# Editing a minibinder against a bacterial SUF system Fe-S cluster assembly protein

Target sequence: MTDSPEPLEGAPLIAPSTTDHPLYDKVTEACRTVYDPEIPVNIYDLGLIYTVDISEENDVKIMMTLTAPGCPVAGDMPGWVAEAVEPLDGVKTVDVQLTWEPPWGMDMMSDEARLELGFM

Starting binder, 67 residues: SPERYMAGVYILFYHFMKYIRENGIGKDLYYAVMEEKVREFFEKNGIEDEEDREFIYTEMRELVEQL

Predicted structure:
């Protein structure tokens, strides 16, 4: 009764995600190293990573969103995510795609991100 | 849909709060500063659609009003 497969409160993942894959924690920690230059919170804790799907062949597919759909700088961010994930041991391929559905909401931020940005 | 900007609105509000705090901006100037920051956000991100602009402005104003 003490163990839960659910992510921590405020974790960004919406579903589907391959949370039981052996590489899952490594991939999500790599996402936590990625920042927008103007925001002091990593993009995973901001809730910008919607899904992390990892096949049995270790092909990684990430769906993510941006803070502003038309921002030129934001267009670089999927590449930064791919660069963080690609060198991980065991990872075969990485495909990072943008989506704007569902719309981002405040509940997608982790509690730590909300505290850091002053929203708690 | 304009709601795709919701994350951007909250980040803009974070920067607004940081700016007014760091520069000692009094409440009588909050809306003037907010309008300047919203305009800069529109320009930086190439936001020209009227519905998107109205959504962003309205959400920012509601957040600032609660300060």
């Amino acid at each position: 009764m003490t163990d839960s497969p659910e992510p921590l409160e405020g974790a960004p993942l919406i579903a589907p995600s391959t949370t039981d894959h052996p590489l899952y924690d490594k991939v999500t920690e790599a996402c936590r190293t990625v920042y927008d230059p103007e925001i002091p919170v990593n993009i995973y804790d901001l809730g910008l990573i919607y899904t992390v799907d990892i096949s049995e062949e270790n092909d990684v597919k990430i769906m993510m969103t941006l803070t502003a759909p038309g921002c030129p700088v934001a267009g670089d961010m999927p590449g930064w995510v791919a660069e963080a994930v690609e060198p991980l041991d065991g990872v075969k391929t990485v495909d990072v795609q943008l989506t704007w559905e569902p719309p981002w909401g405040m509940d997608m931020m982790s509690d730590e991100a909300r505290l850091e940005l002053g929203f708690m | 849909s304009p709601e795709r900007y919701m994350a951007g609105v909250y980040i803009l509000f974070y920067h607004f709060m940081k700016y007014i705090r760091e520069n000692g901006i009094g409440k009588d100037l909050y809306y003037a500063v907010m309008e300047e920051k919203v305009r800069e956000f529109f320009e930086k991100n190439g936001i020209e659609d009227e519905e998107d602009r109205e959504f962003i402005y309205t959400e920012m104003r509601e957040l600032v009003e609660q300060l």

The site consisted mostly of target loops. The binder's first helix ran from target Pro69, Trp100 and Pro103, past Thr67 and Trp104, to Pro40, Leu117 and Phe119. Its second helix reached target Ala68 and Glu38. All structures and effects on binding described here were computed, not measured. Each trial edited the baseline, the best binder up to that point.

## Trial 1: E3Y and K44E

Introducing E3Y and K44E lowered the binder's predicted affinity. Glu3 had rested on target Pro103, and Lys44 had formed a salt bridge with target Glu38. The variant could not be placed reliably. Repulsion between the new Glu44 and that glutamate was a plausible cause, though neither edit was tested alone.

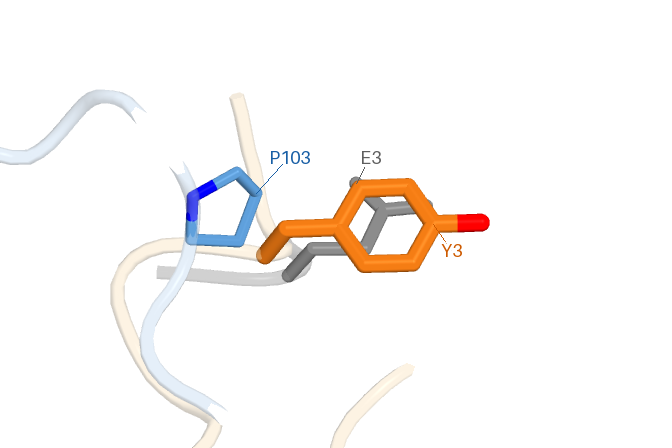
E3Y beside target Pro103, with the old side chain in gray, the new one in orange and target residues in blue. Throughout, dashed lines are the polar contacts of just the one model drawn; some don't hold up in repeat predictions, and the text doesn't count them.

## Trial 2: F13N and N45L

With F13N and N45L, predicted binding fell far behind the baseline. Phe13 had lain against target Phe119, and Asn45 against target Ala68. No dependable complex emerged. A small polar asparagine may have been a poor partner for the target's ring, but N45L could also have contributed.

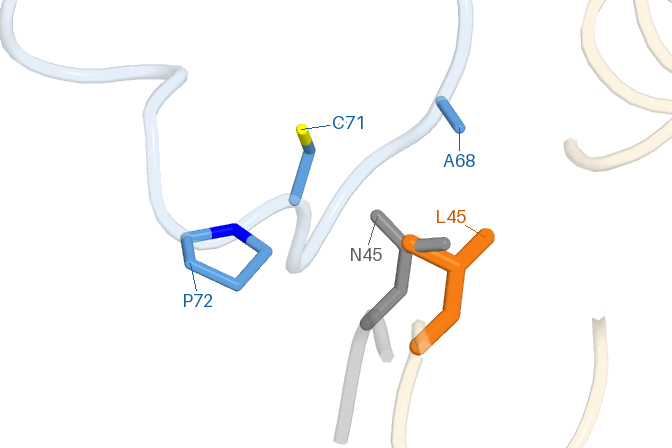
N45L with target Ala68, Cys71 and Pro72.

## Trial 3: Y10F

The edit Y10F brought a decline in computed binding. Phe10 kept the tyrosine's contacts with target Trp104, Met106 and Phe119 and added Met109 and Leu117, while binder Tyr14 gained target Ile39 and Phe119. This broader packing did not explain the decline. The tyrosine hydroxyl apparently mattered, although no hydrogen bond to the target was seen.

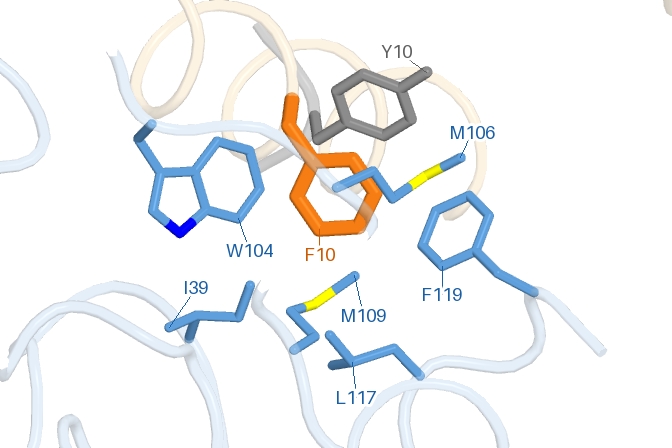
Y10F among target Ile39, Trp104, Met106, Met109, Leu117 and Phe119.

## Trial 4: M17R

Introducing M17R raised predicted affinity. Methionine had only packed against target Phe119. Arginine kept that contact and hydrogen-bonded to the backbone of target Leu117 and Gly118. Its long side chain, tipped with hydrogen-bond donors, probably suited the carbonyls where a target helix gave way to a loop. Although binder His15 lost its packing against target Glu38, the variant became the baseline.

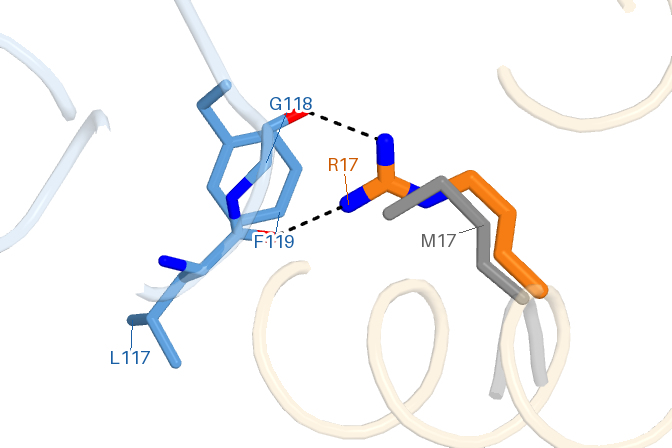
M17R with target Leu117, Gly118 and Phe119.

## Trial 5: G8N

G8N gave the baseline a large advantage in modelled binding. Gly8 had made a backbone-to-backbone hydrogen bond with target Thr67, whereas the variant had no trustworthy pose. So close an approach probably left no room for asparagine's side chain.

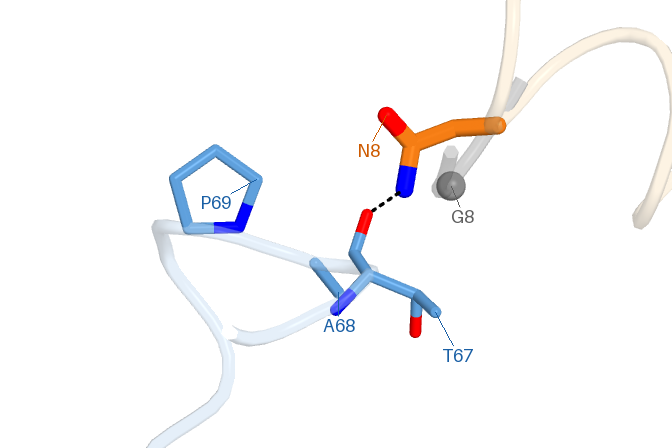
G8N near target Thr67, Ala68 and Pro69.

## Trial 6: E3A, Y5V and R17E

Together, E3A, Y5V and R17E caused a steep decline in predicted binding, leaving the pose uncertain. The first two shortened side chains that had covered target Pro103, Ala68 and Pro69. The third put an acid where arginine had donated hydrogen bonds to the target backbone. Their effects could not be separated.

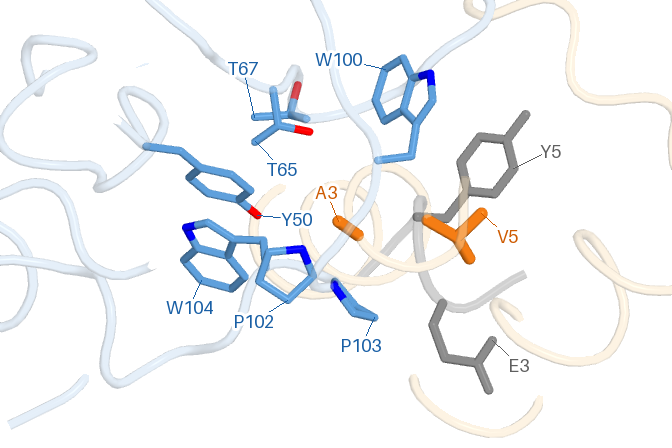
Y5V and E3A, laid onto the earlier design's pose, near target Thr67, Trp100, Pro103 and Trp104.

## Trial 7: R4H, M6L and H15L

Introducing R4H, M6L and H15L lowered computed affinity. His4 packed against target Pro69 and Trp100 as arginine had, and Leu6, like methionine, only grazed target Trp104. The clearest difference was that Leu15 merely brushed target Glu38, losing histidine's hydrogen bond to its backbone. That loss was the likeliest cause.

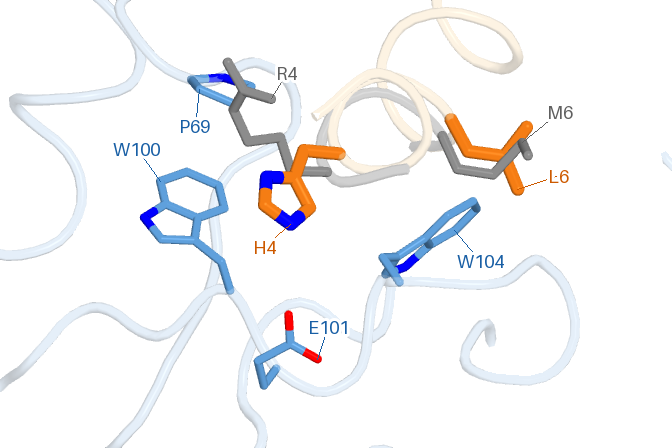
R4H and M6L with target Pro69, Trp100 and Trp104.

## Trial 8: R4N, M6L and N45H

R4N, M6L and N45H gave the variant the advantage in predicted binding. Asn4 retained target Pro69 and Trp100, and Leu6 now packed properly against target Trp104. His45 met target Cys71, whereas asparagine had met Ala68. Binder Arg17 also gained packing against target Gly118. A closer fit may have helped, but no edit could take sole credit. All three were carried forward.

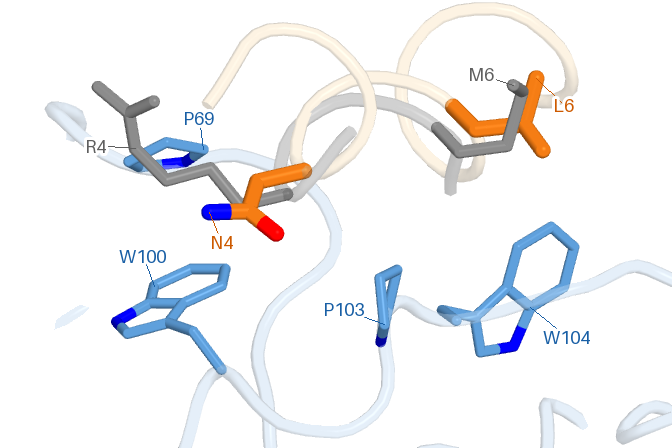
R4N and M6L with target Pro69, Trp100, Pro103 and Trp104.

## Trial 9: H15L

The outcome of H15L alone was a decline in modelled binding. Leucine packed against target Glu38 but could not hydrogen-bond to its backbone, and binder Arg17 lost its packing against target Gly118. Binder Tyr5 gained a hydrogen bond to the target's Pro69 backbone, while Ile11 and Tyr14 reached target Thr67 and Ile39, respectively. These gains apparently fell short, supporting the suspicion from trial 7.

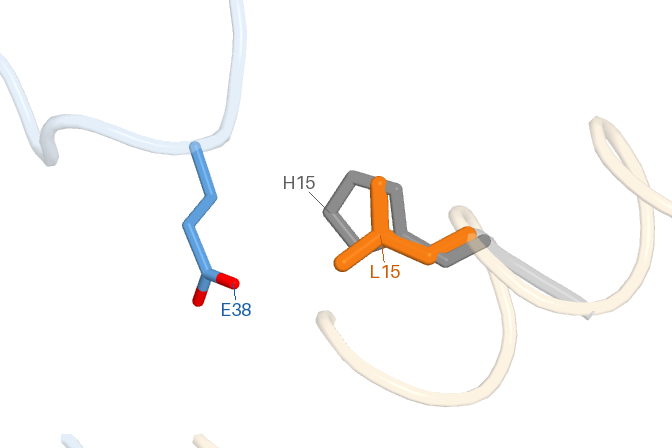
H15L beside target Glu38.

## Trial 10: E3Q, Y14W and R17L

Introducing E3Q, Y14W and R17L sharply reduced predicted affinity, and no reliable pose was found. Tryptophan may have been too bulky where Tyr14 had met target Pro40 and Leu117, and leucine could not reproduce Arg17's hydrogen bonds. The edit beside target Pro103 was chemically the mildest.

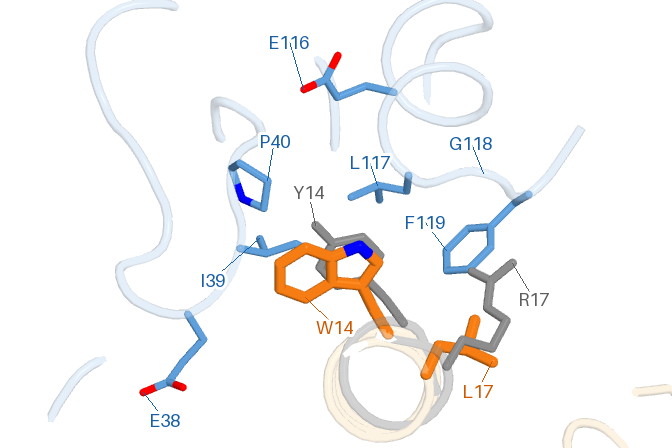
Y14W and R17L near target Pro40, Leu117, Gly118 and Phe119.

## Trial 11: R21K

R21K roughly tied with the baseline in computed binding. Neither side chain touched the target consistently, and the positive charge was conserved. Arg21 was kept.

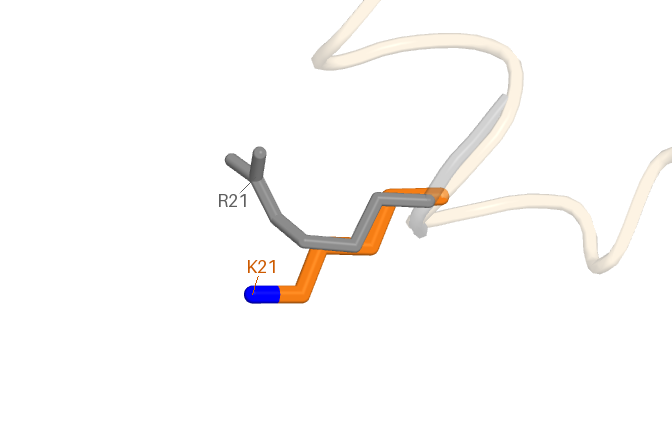
R21K, with no target residue near enough to be drawn.

## Trial 12: L29E and I47V

The pair L29E and I47V brought an improvement in predicted binding and entered the baseline. Position 29 lay in the binder's second helix and position 47 in a loop. Neither made steady contact with the target before or after, so the contacts offered no explanation. An indirect effect through the binder's fold was possible.

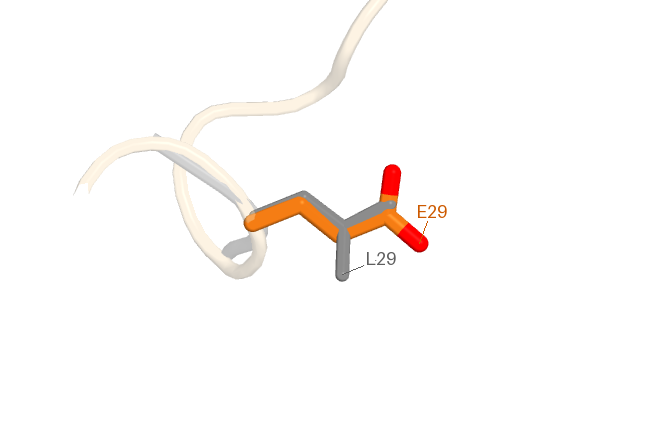
L29E, with no target residue within drawing range.

## Trial 13: Y10G and R17M

Introducing Y10G and R17M greatly lowered modelled affinity and left no credible pose. Glycine removed the ring that had spanned target Trp104, Met106 and Phe119, and may have loosened the helix. Methionine gave up arginine's hydrogen bonds. Because the starting binder had docked with Met17, suspicion fell mainly on Y10G.

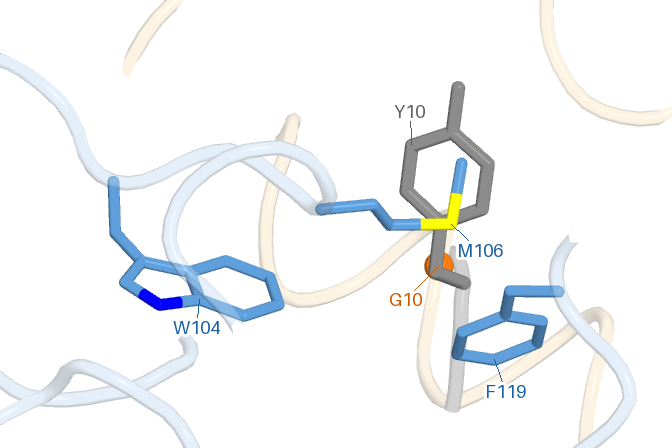
Y10G with target Trp104, Met106 and Phe119.

## Trial 14: Y5N and L6M

Y5N with L6M left the baseline far ahead in predicted binding, with the variant's placement unresolved. Earlier designs had accommodated Met6 beside target Trp104. The likelier problem was the loss of Tyr5's ring against target Ala68 and Pro69.

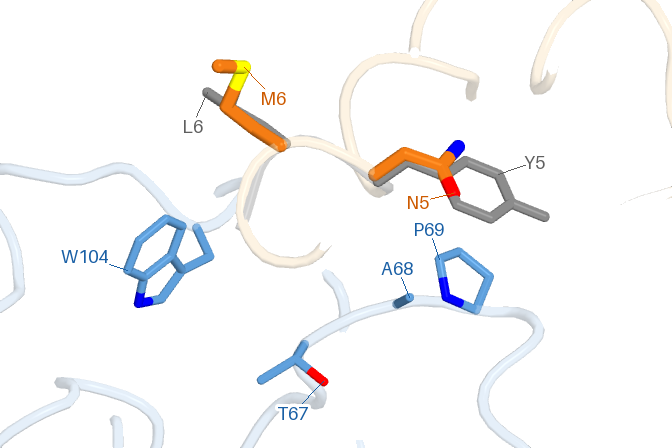
Y5N and L6M near target Thr67, Ala68, Pro69 and Trp104.

## Trial 15: Y5I and L6V

The edits Y5I and L6V produced a large decline in computed binding, again without a dependable pose. Both new residues were hydrophobic, but smaller and branched near the backbone. They may have fitted target Pro69 and Trp104 poorly or weakened the helix.

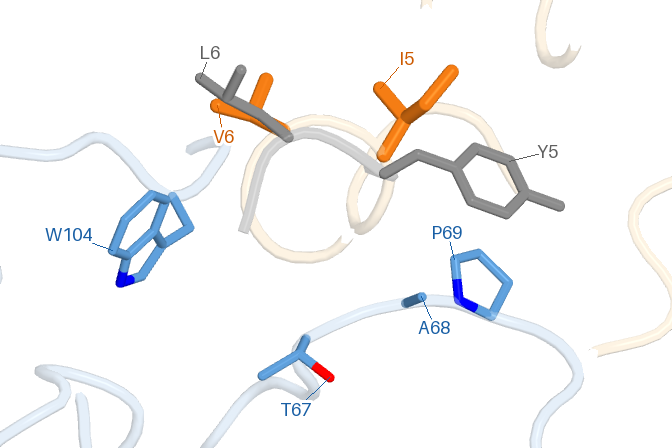
Y5I and L6V, laid onto the earlier design's pose, near target Thr67, Ala68, Pro69 and Trp104.

## Trial 16: E3Q and F42Y

Introducing E3Q and F42Y kept predicted affinity about level, and neither was adopted. Gln3 touched target Pro103 more lightly than glutamate had, while position 42 still lacked steady target contact. The charge at position 3 seemed dispensable, suggesting that the other edits drove the loss in trial 10.

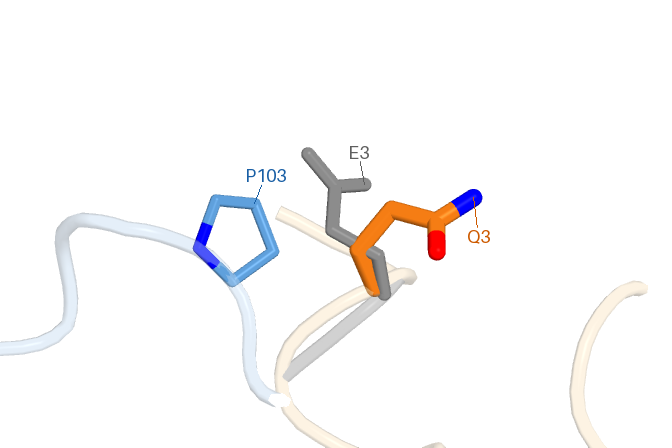
E3Q beside target Pro103.

## Trial 17: L6Y, Y14H and R17W

L6Y, Y14H and R17W put the variant far behind in modelled binding, and its pose was uncertain. Tyrosine added bulk beside target Trp104, histidine offered target Pro40 and Leu117 a smaller, more polar ring, and tryptophan lacked arginine's flexible reach to the target backbone. Any of these could have contributed.

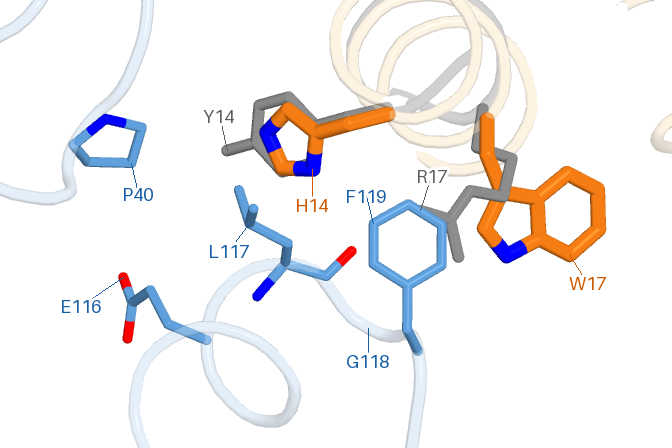
Y14H and R17W near target Pro40, Leu117, Gly118 and Phe119.

## Trial 18: E3I, Y5F and Y14A

With E3I, Y5F and Y14A, the outcome was a severe decline in predicted binding and no reliable complex. Removing the ring that had covered target Pro40 and Leu117 was the most drastic edit. Isoleucine beside target Pro103, or the loss of Tyr5's hydroxyl, could not be ruled out.

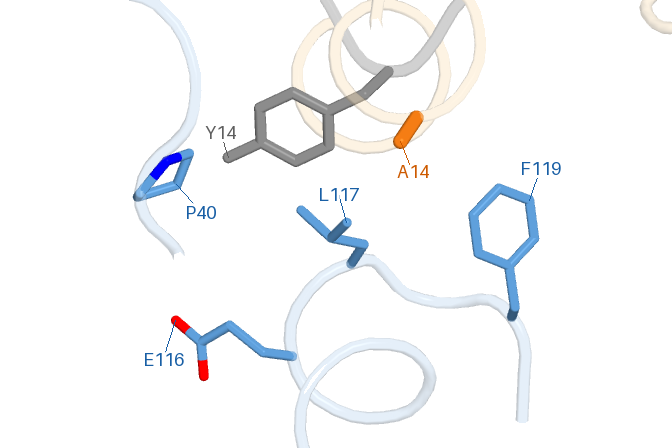
Y14A with target Pro40, Glu116, Leu117 and Phe119.

## Trial 19: F13I

Introducing F13I left computed affinity about the same. Isoleucine packed against target Phe119 as phenylalanine had, although binder Arg17 lost its hydrogen bond to target Leu117. Hydrophobic bulk apparently sufficed without an aromatic ring. Phe13 was retained.

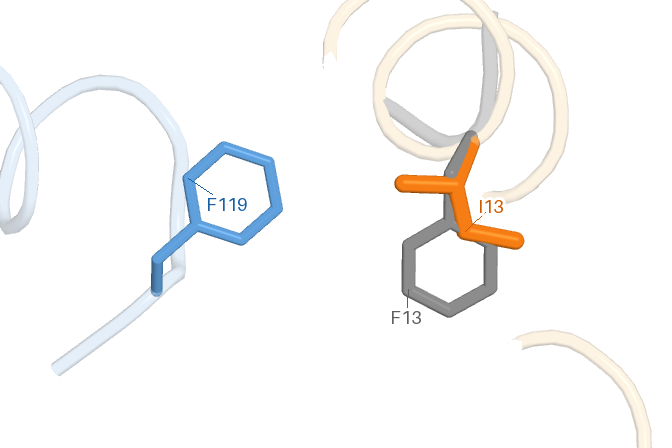
F13I beside target Phe119.

## The final design

The best design was the one from trial 12, carrying R4N, M6L, M17R, L29E, N45H and I47V. Its interface was modelled with confidence, and its predicted binding was far better than that of the starting binder.

Final sequence: SPENYLAGVYILFYHFRKYIRENGIGKDEYYAVMEEKVREFFEKHGVEDEEDREFIYTEMRELVEQL

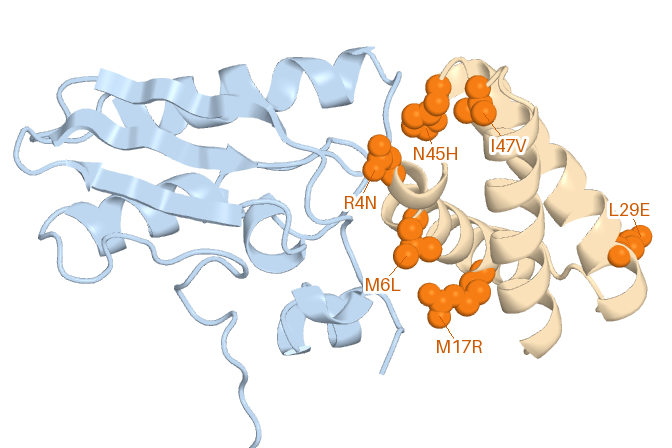
The whole final complex, with the target in pale blue, the binder in pale orange and side chains that differ from the start as orange spheres.

## What the target wanted

The predictions favored a binder helix with glycine at position 8, close against target Thr67, and hydrogen-bonding side chains directed at the target backbone: His15 to Glu38, and Arg17 to Leu117 and Gly118.

They also favored three binder tyrosines: Tyr5 on target Ala68 and Pro69, Tyr10 on Trp104, Met106 and Phe119, and Tyr14 on Pro40 and Leu117. Every variant that replaced one fared worse, though only position 10 was tested alone. Position 13 accepted either phenylalanine or isoleucine against target Phe119. Binder Ala7 and Ile11, never varied, added nonpolar packing. Asn4, Leu6 and His45 were favored as a group, and the distant Glu29 and Val47 as a pair.

The predictions argued against adding bulk at position 8, trading His15 for leucine or removing Tyr10's hydroxyl, even when new contacts appeared. Less directly, they discouraged a small polar residue at position 13 and an acid in place of Lys44, opposite target Glu38.